# Fitting an antibody to a GFA family protein

The target, a GFA family protein from Burkholderiales: MRFAAEIDLAAPSLRCNCSFCLKVRCWASHVPPSAFRLLSGEADLSEYRFGAGRERHYFCRHCGVRPFGRGDSPRSGPFVGISVNCLDDASAAELARVPVTFVDGWHDVWDTPPQETRHL

The starting antibody Fv: VH: QVQLVESGGGSVQPGRSLRLSCEASGFDFKYYSMHWVRQPPGKGLEWVSSISSDGKNTAYADSVKGRFTISRDNARNSLYLQMNSLRLEDTAFYYCAKPGDYPYGIAEGLQYWGQGTLVTVSS VL: QSVLTQPPSASGTPGQRVTISCSGSSSDSDNYLIYWYQQLPGTAPKLLIYRNNKRQSGVPDRFSGSRSGTSASLAISGLRSEDEADYYCAAVDIRIRLTEVFGTGTKVTVL

Predicted complex (target, then binder):
Amino acid sequence: MRFAAEIDLAAPSLRCNCSFCLKVRCWASHVPPSAFRLLSGEADLSEYRFGAGRERHYFCRHCGVRPFGRGDSPRSGPFVGISVNCLDDASAAELARVPVTFVDGWHDVWDTPPQETRHL
Amino acid sequence: QVQLVESGGGSVQPGRSLRLSCEASGFDFKYYSMHWVRQPPGKGLEWVSSISSDGKNTAYADSVKGRFTISRDNARNSLYLQMNSLRLEDTAFYYCAKPGDYPYGIAEGLQYWGQGTLVTVSS
Amino acid sequence: QSVLTQPPSASGTPGQRVTISCSGSSSDSDNYLIYWYQQLPGTAPKLLIYRNNKRQSGVPDRFSGSRSGTSASLAISGLRSEDEADYYCAAVDIRIRLTEVFGTGTKVTVL
Repeated sequence: MRFAAEIDLAAPSLRCNCSFCLKVRCWASHVPPSAFRLLSGEADLSEYRFGAGRERHYFCRHCGVRPFGRGDSPRSGPFVGISVNCLDDASAAELARVPVTFVDGWHDVWDTPPQETRHL
Repeated sequence: QVQLVESGGGSVQPGRSLRLSCEASGFDFKYYSMHWVRQPPGKGLEWVSSISSDGKNTAYADSVKGRFTISRDNARNSLYLQMNSLRLEDTAFYYCAKPGDYPYGIAEGLQYWGQGTLVTVSS
Repeated sequence: QSVLTQPPSASGTPGQRVTISCSGSSSDSDNYLIYWYQQLPGTAPKLLIYRNNKRQSGVPDRFSGSRSGTSASLAISGLRSEDEADYYCAAVDIRIRLTEVFGTGTKVTVL
């Protein structure tokens, strides 16, 4: 499975504490859908719906990696969440410099961080 | 069309109180953090206070902590700043500001500003 | 808390390029995003640049933002008389998103 995305690694990425993201260790960079293109391997993706269907997460059925998900924000509309660790073109130094913002998805609070973030 | 209208400014003596209001329209108020920024006449911008969309998290500049209280009423689309124990250095235009529309979880800066309301503290 | 230092003034003639620096104290630069605001005389600030280098809708492409480490810069190419204004950088700590630090401000004069 391969995709292309126009992504600004200087823009904040997200780590979330909701029940799904806590367990899969989500680390996502959000882009508009127009900045994302699935190139190949669509038939190998499994879809998992979370949050009453508001979020759709896509997994490779062969290796279990979650390369991206899709959501629809009530504030800003549809987006694609790219798993930052799935960016094969990014060096370890580049990944280490990606800004991280924490969100409290457990309480549906997206504009302030949760009280504890060190385990995310 | 986003509109933010501040009110409640005026002239008061040191030690007195004022309450500022900001009436918001043209967007779904309950989904956004809201912010107060002040500017003394002829001087620079200074962030004062912010409040989360649900009203449960607040932040204050050190210069106003313990004296100012930010609050919001999401049913009335209103933001408030209670200013107690006012000092000469609190003299400023006070702006209400809203962040931009953004994808999930990312602040877009303060895209929308009101006209400002003048608070003058003098003896 | 971080301090954002800007030169108090900058000037140029029409058509020239003017650059405004914004310097933070040595702090955790990976966790801050830089914004730029224009304030015309007697008006509220207007957002020009968000997330270090993205132009807000309606901002001419002669305005550009850049960031290197703890330093940020706003450039105005092809300076025009209507660019005479005060300019402020601001930083947001993305881990503590309710707070914001404004720079000291720069008055741009068109000669």

The site includes target loop residues Asp8, Pro12, Arg75, Pro99 and Val109 to Thr112, plus strand residues such as His30 and Thr101. Antibody residues are marked HC (heavy chain) or LC (light chain), and unmarked residues belong to the target. Numbering is sequential along each chain. All structures and binding effects here are computed, not measured.

Each variant is built on, and compared with, the best design so far: the incumbent.

## CDR-H3 and CDR-L2

Problem: Should HC Pro103 to Ile be avoided?

Solution: No, it boosts predicted binding and becomes the incumbent. The proline only grazes His30 and Ser76, whereas isoleucine packs against His30, perhaps through longer hydrophobic reach. Its neighbor HC Tyr104 trades Phe79 and Trp110 for Pro12.

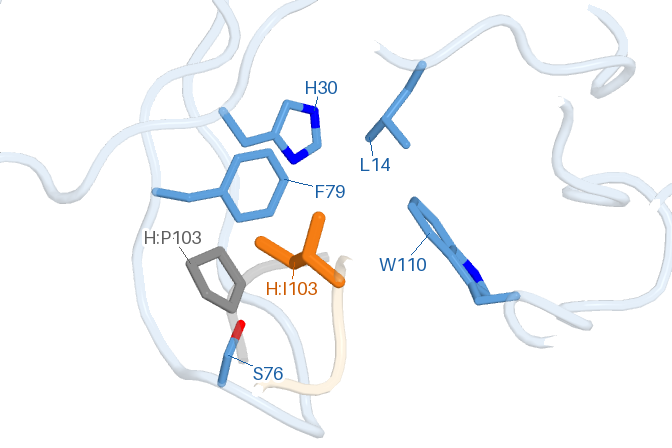
HC Pro103 to Ile near His30, Ser76 and Trp110, with the old side chain gray, the new one orange and target residues blue. Throughout, dashed lines are the polar contacts of just the one model drawn; the text counts only contacts that most of the models share.

Problem: Tag the LC Lys54 to Tyr variant: better, worse or tie?

Solution: Worse, by prediction, so lysine stays. It forms a salt bridge with Asp8 that uncharged tyrosine cannot replace, a likely cause. The variant has no reliable pose to inspect.

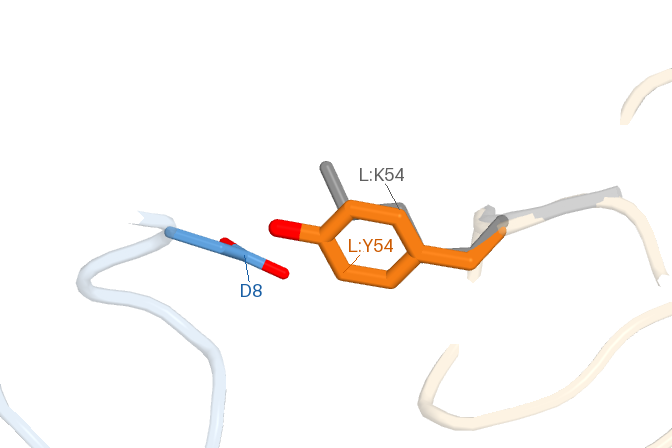
LC Lys54 to Tyr beside Asp8, overlaid on the earlier design's pose.

## Around Asp111 and Pro12

Problem: Rate HC Ser33 to Asn: helps, hurts or neutral?

Solution: It hurts predicted binding and is discarded. This CDR-H1 serine rests against Asp111 and hydrogen-bonds to it through the backbone. Asparagine may be too large here, though its placement is uncertain.

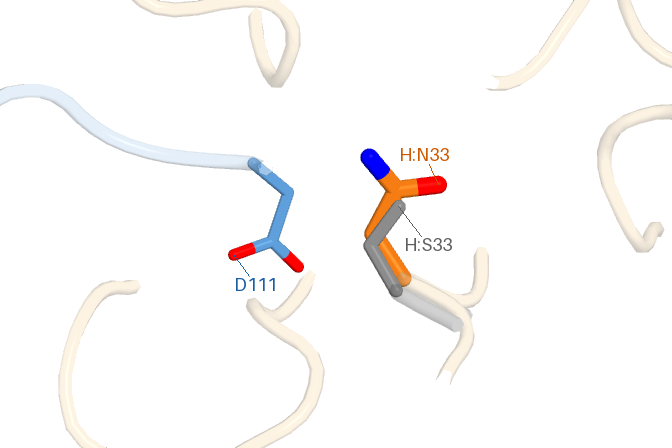
HC Ser33 to Asn beside Asp111.

Problem: Should the combination of HC Tyr32 to Asp, HC Tyr104 to Lys and LC Leu33 to Trp be avoided?

Solution: Yes, predicted binding drops sharply, and the incumbent stands. HC Tyr32 brushes Arg75 and Asp111, while HC Tyr104 and LC Leu33 lie against Pro12. Charge or excess bulk could spoil that nonpolar contact, but no dependable pose emerges and no single mutation can be blamed.

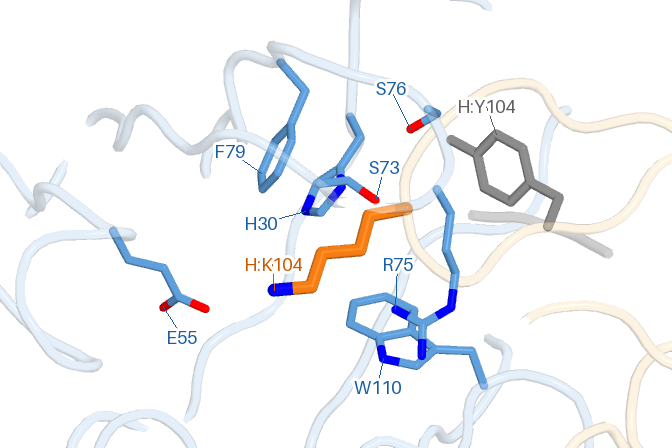
HC Tyr104 to Lys near His30, Phe79 and Trp110, overlaid on the earlier design's pose.

Problem: Is HC Ser33 to Ala with LC Ile94 to Ala better, worse or a tie?

Solution: A predicted tie, so neither is kept. HC Ala33 preserves both kinds of contact with Asp111, suggesting that smallness matters more than the hydroxyl. In CDR-L3, LC Ala94 loses Pro99 but retains Pro12 and the backbone hydrogen bond to Thr101. Elsewhere, HC Asn57 loses its hydrogen bond to Thr112 as HC Ser52 settles against that residue.

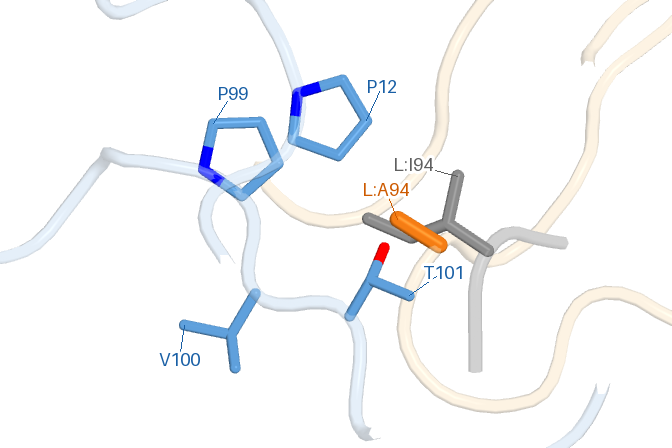
LC Ile94 to Ala near Pro12, Pro99 and Thr101.

Problem: Does HC Asn57 to Arg help, hurt or do neither?

Solution: It hurts in the prediction, so asparagine remains. This CDR-H2 residue touches and hydrogen-bonds to Thr112. The previous variant tolerates losing that bond, so arginine's length or charge may be the trouble, although its pose is unresolved.

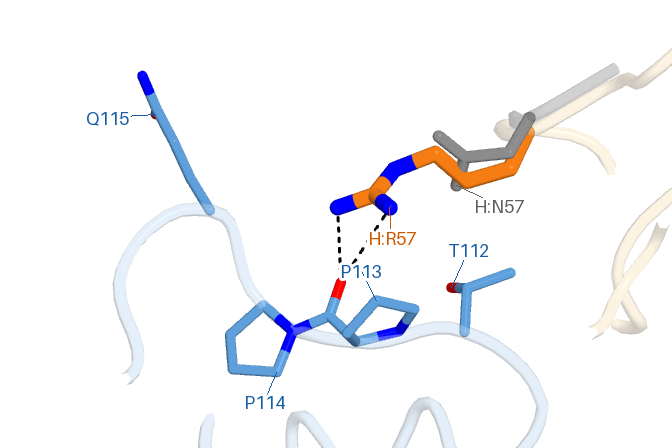
HC Asn57 to Arg near Thr112 and Pro113.

## Arg75 and the proline patch

Problem: Should HC Tyr32 to Phe with HC Tyr102 to Gly be avoided?

Solution: No, predicted binding improves, and both join the incumbent. HC Phe32 packs on Arg75, which the tyrosine only skims. HC Gly102 replaces packing on Arg75 with a backbone-to-backbone hydrogen bond. HC Tyr31 and HC Ile103 also gain contacts there, so removing a bulky ring may let the loops close in. This variant cannot divide the credit.

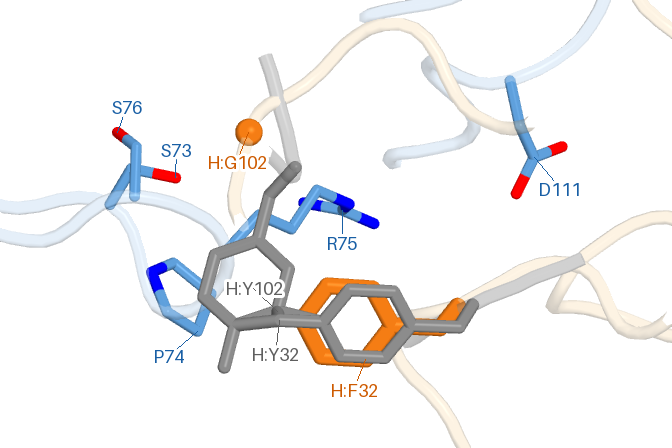
HC Tyr102 to Gly and HC Tyr32 to Phe around Pro74, Arg75 and Ser76.

Problem: Which tag fits LC Leu33 to Phe: better, worse or tie?

Solution: Better, as computed, and it is carried forward. From CDR-L1, leucine packs on Pro12 alone, while phenylalanine also reaches Pro99. Aromatic faces often sit well against proline rings, which plausibly explains the gain.

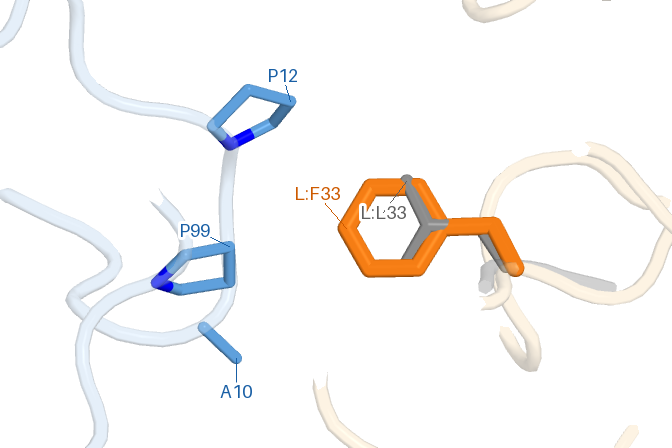
LC Leu33 to Phe near Pro12 and Pro99.

Problem: Rate HC Phe32 to Lys: helps, hurts or neutral?

Solution: It hurts modelled binding, so phenylalanine stays. Lysine gives up the packing on Arg75 and merely brushes Asp111. HC Tyr31 and HC Gly102 also lose their backbone hydrogen bonds with Arg75, possibly because the like charges repel.

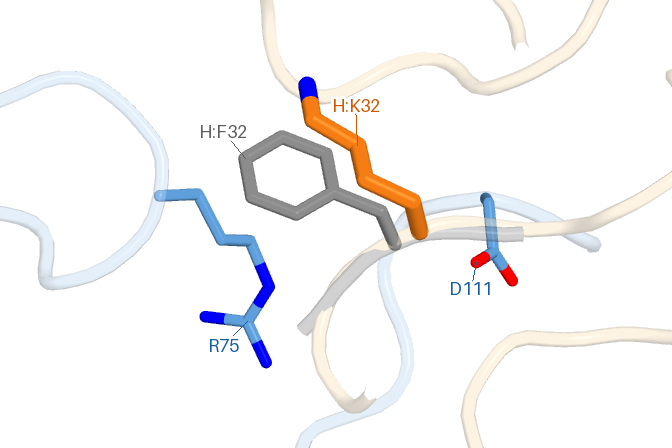
HC Phe32 to Lys near Arg75 and Asp111.

## Along Val109 to Pro113

Problem: Should LC Ile96 to Tyr be avoided?

Solution: Not necessarily; it is predicted to be neutral, and the incumbent stands. Isoleucine only skirts Asp111, Thr112 and Pro113, and tyrosine finds no lasting contact. This CDR-L3 position appears peripheral.

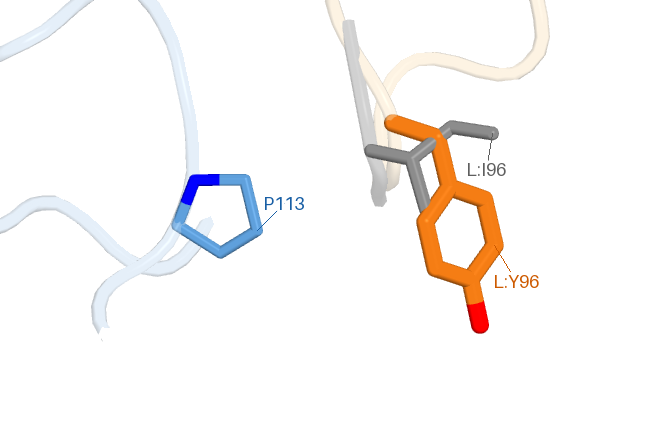
LC Ile96 to Tyr near Pro113.

Problem: Tag the variant with HC Ser52 to Asn, HC Asp101 to Asn and LC Arg51 to Leu: better, worse or tie?

Solution: Better, by prediction, and all three enter the incumbent. HC Asn52 packs on and hydrogen-bonds to Thr112, which serine scarcely reaches, and HC Asn57 bonds to Thr112 too. HC Asn101 grazes Arg75 as aspartate does, while LC Leu51 keeps the Pro12 contact with a nonpolar side chain. LC Phe33 loses Pro12, and HC Tyr31 its bond to Arg75. The Thr112 bonds are a plausible benefit, but no mutation is tested alone.

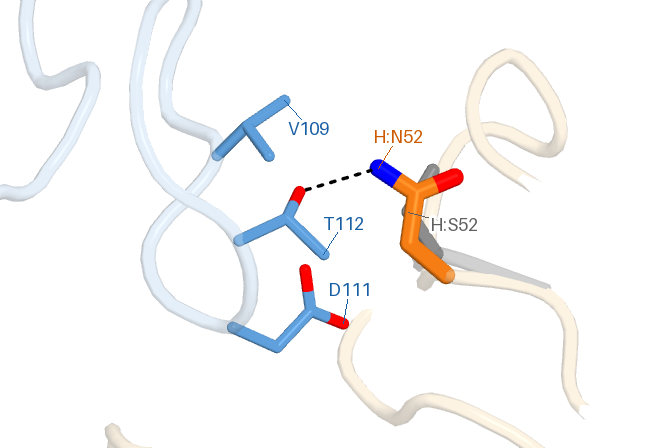
HC Ser52 to Asn near Val109, Asp111 and Thr112.

Problem: Is HC Asp54 to Asn helpful, harmful or neutral?

Solution: Neutral in the prediction, so aspartate stays. It packs on Val109, which asparagine touches only lightly. Neither the charge nor that contact seems decisive.

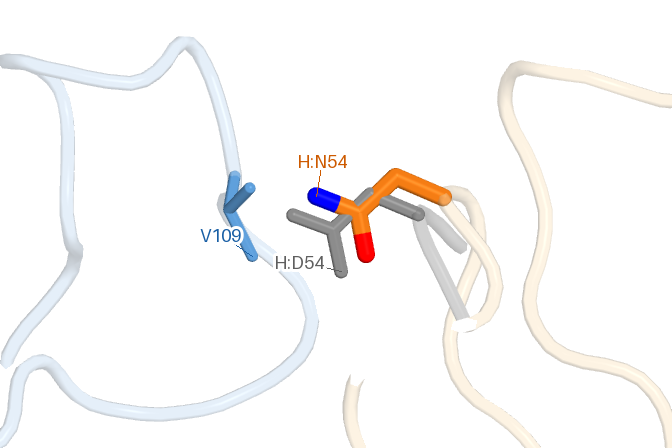
HC Asp54 to Asn beside Val109.

## CDR-H3 and CDR-H1

Problem: Should HC Ile103 to Arg with HC Tyr104 to Phe be avoided?

Solution: Yes, predicted binding falls, and neither is kept. HC Ile103 now packs on Arg75 and Trp110, whereas arginine just grazes His30. HC Phe104 keeps Leu14 but exchanges Pro12 and Thr101 for Val103 and Trp110. A positive charge near Arg75 is a reasonable suspect, though either mutation could be responsible.

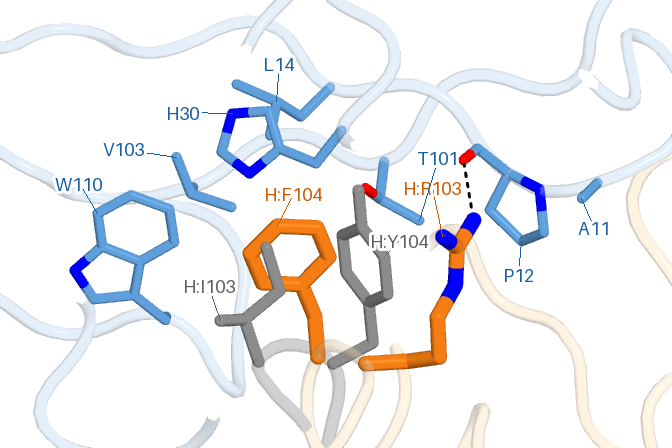
HC Ile103 to Arg and HC Tyr104 to Phe near Pro12, Leu14, His30 and Trp110, with the old binder overlaid on the new pose.

Problem: Is HC Phe32 to Tyr better, worse or a tie?

Solution: Worse, as computed, so phenylalanine remains. Tyrosine hydrogen-bonds to the backbone of Arg75 but gives up the packing. Ring contact seems worth more here than the added bond.

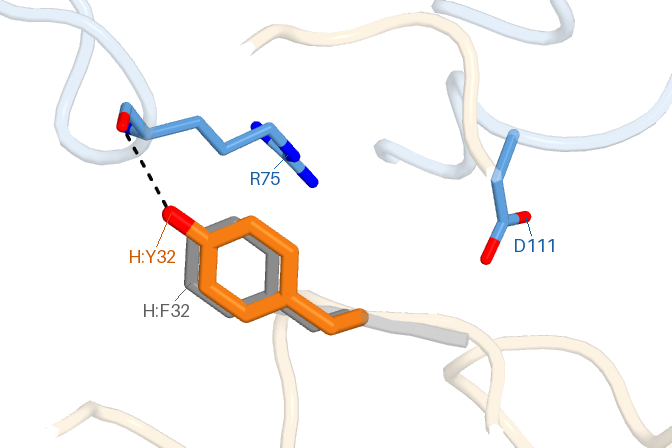
HC Phe32 to Tyr near Arg75 and Asp111.

## The whole interface

The best design overall is: VH: QVQLVESGGGSVQPGRSLRLSCEASGFDFKYFSMHWVRQPPGKGLEWVSSINSDGKNTAYADSVKGRFTISRDNARNSLYLQMNSLRLEDTAFYYCAKPGNGIYGIAEGLQYWGQGTLVTVSS VL: QSVLTQPPSASGTPGQRVTISCSGSSSDSDNYFIYWYQQLPGTAPKLLIYLNNKRQSGVPDRFSGSRSGTSASLAISGLRSEDEADYYCAAVDIRIRLTEVFGTGTKVTVL

It carries HC Phe32, HC Asn52, HC Asn101, HC Gly102, HC Ile103, LC Phe33 and LC Leu51. Its predicted binding is far better than the starting antibody's, with moderate confidence in the modelled interface.

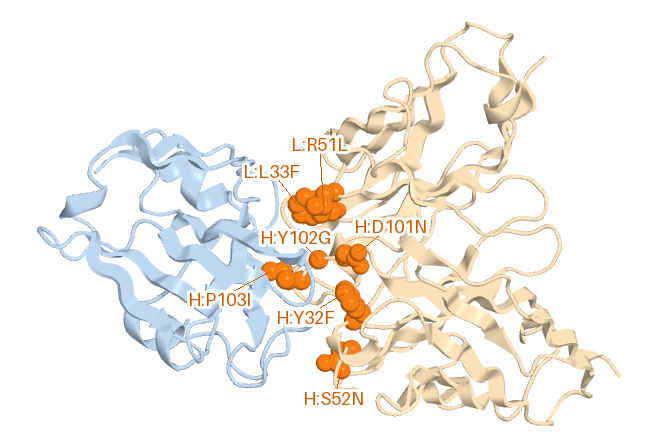
The final complex, target pale blue and binder pale orange, with side chains that differ from the start as orange spheres.

The predictions favor nonpolar packing around Arg75, from HC Phe32 and HC Ile103, alongside glycine at HC 102. Pro12 and Pro99 suit rings and aliphatic side chains, supplied by HC Tyr104, LC Phe33, LC Leu51 and LC Ile94.

Asp111 and Thr112 favor a small residue at HC 33 and compact hydrogen-bonding partners such as HC Asn52, HC Ser53 and HC Asn57. Asp8 favors the positive charge of LC Lys54. LC Arg97, never varied, hydrogen-bonds to the backbone of Phe102, Trp110 and Asp111.

The predictions argue against lysine or tyrosine at HC 32, asparagine at HC 33, arginine at HC 57 and tyrosine at LC 54. Positive charge at HC 103 or HC 104 is also suspect, though it is tested only in combination.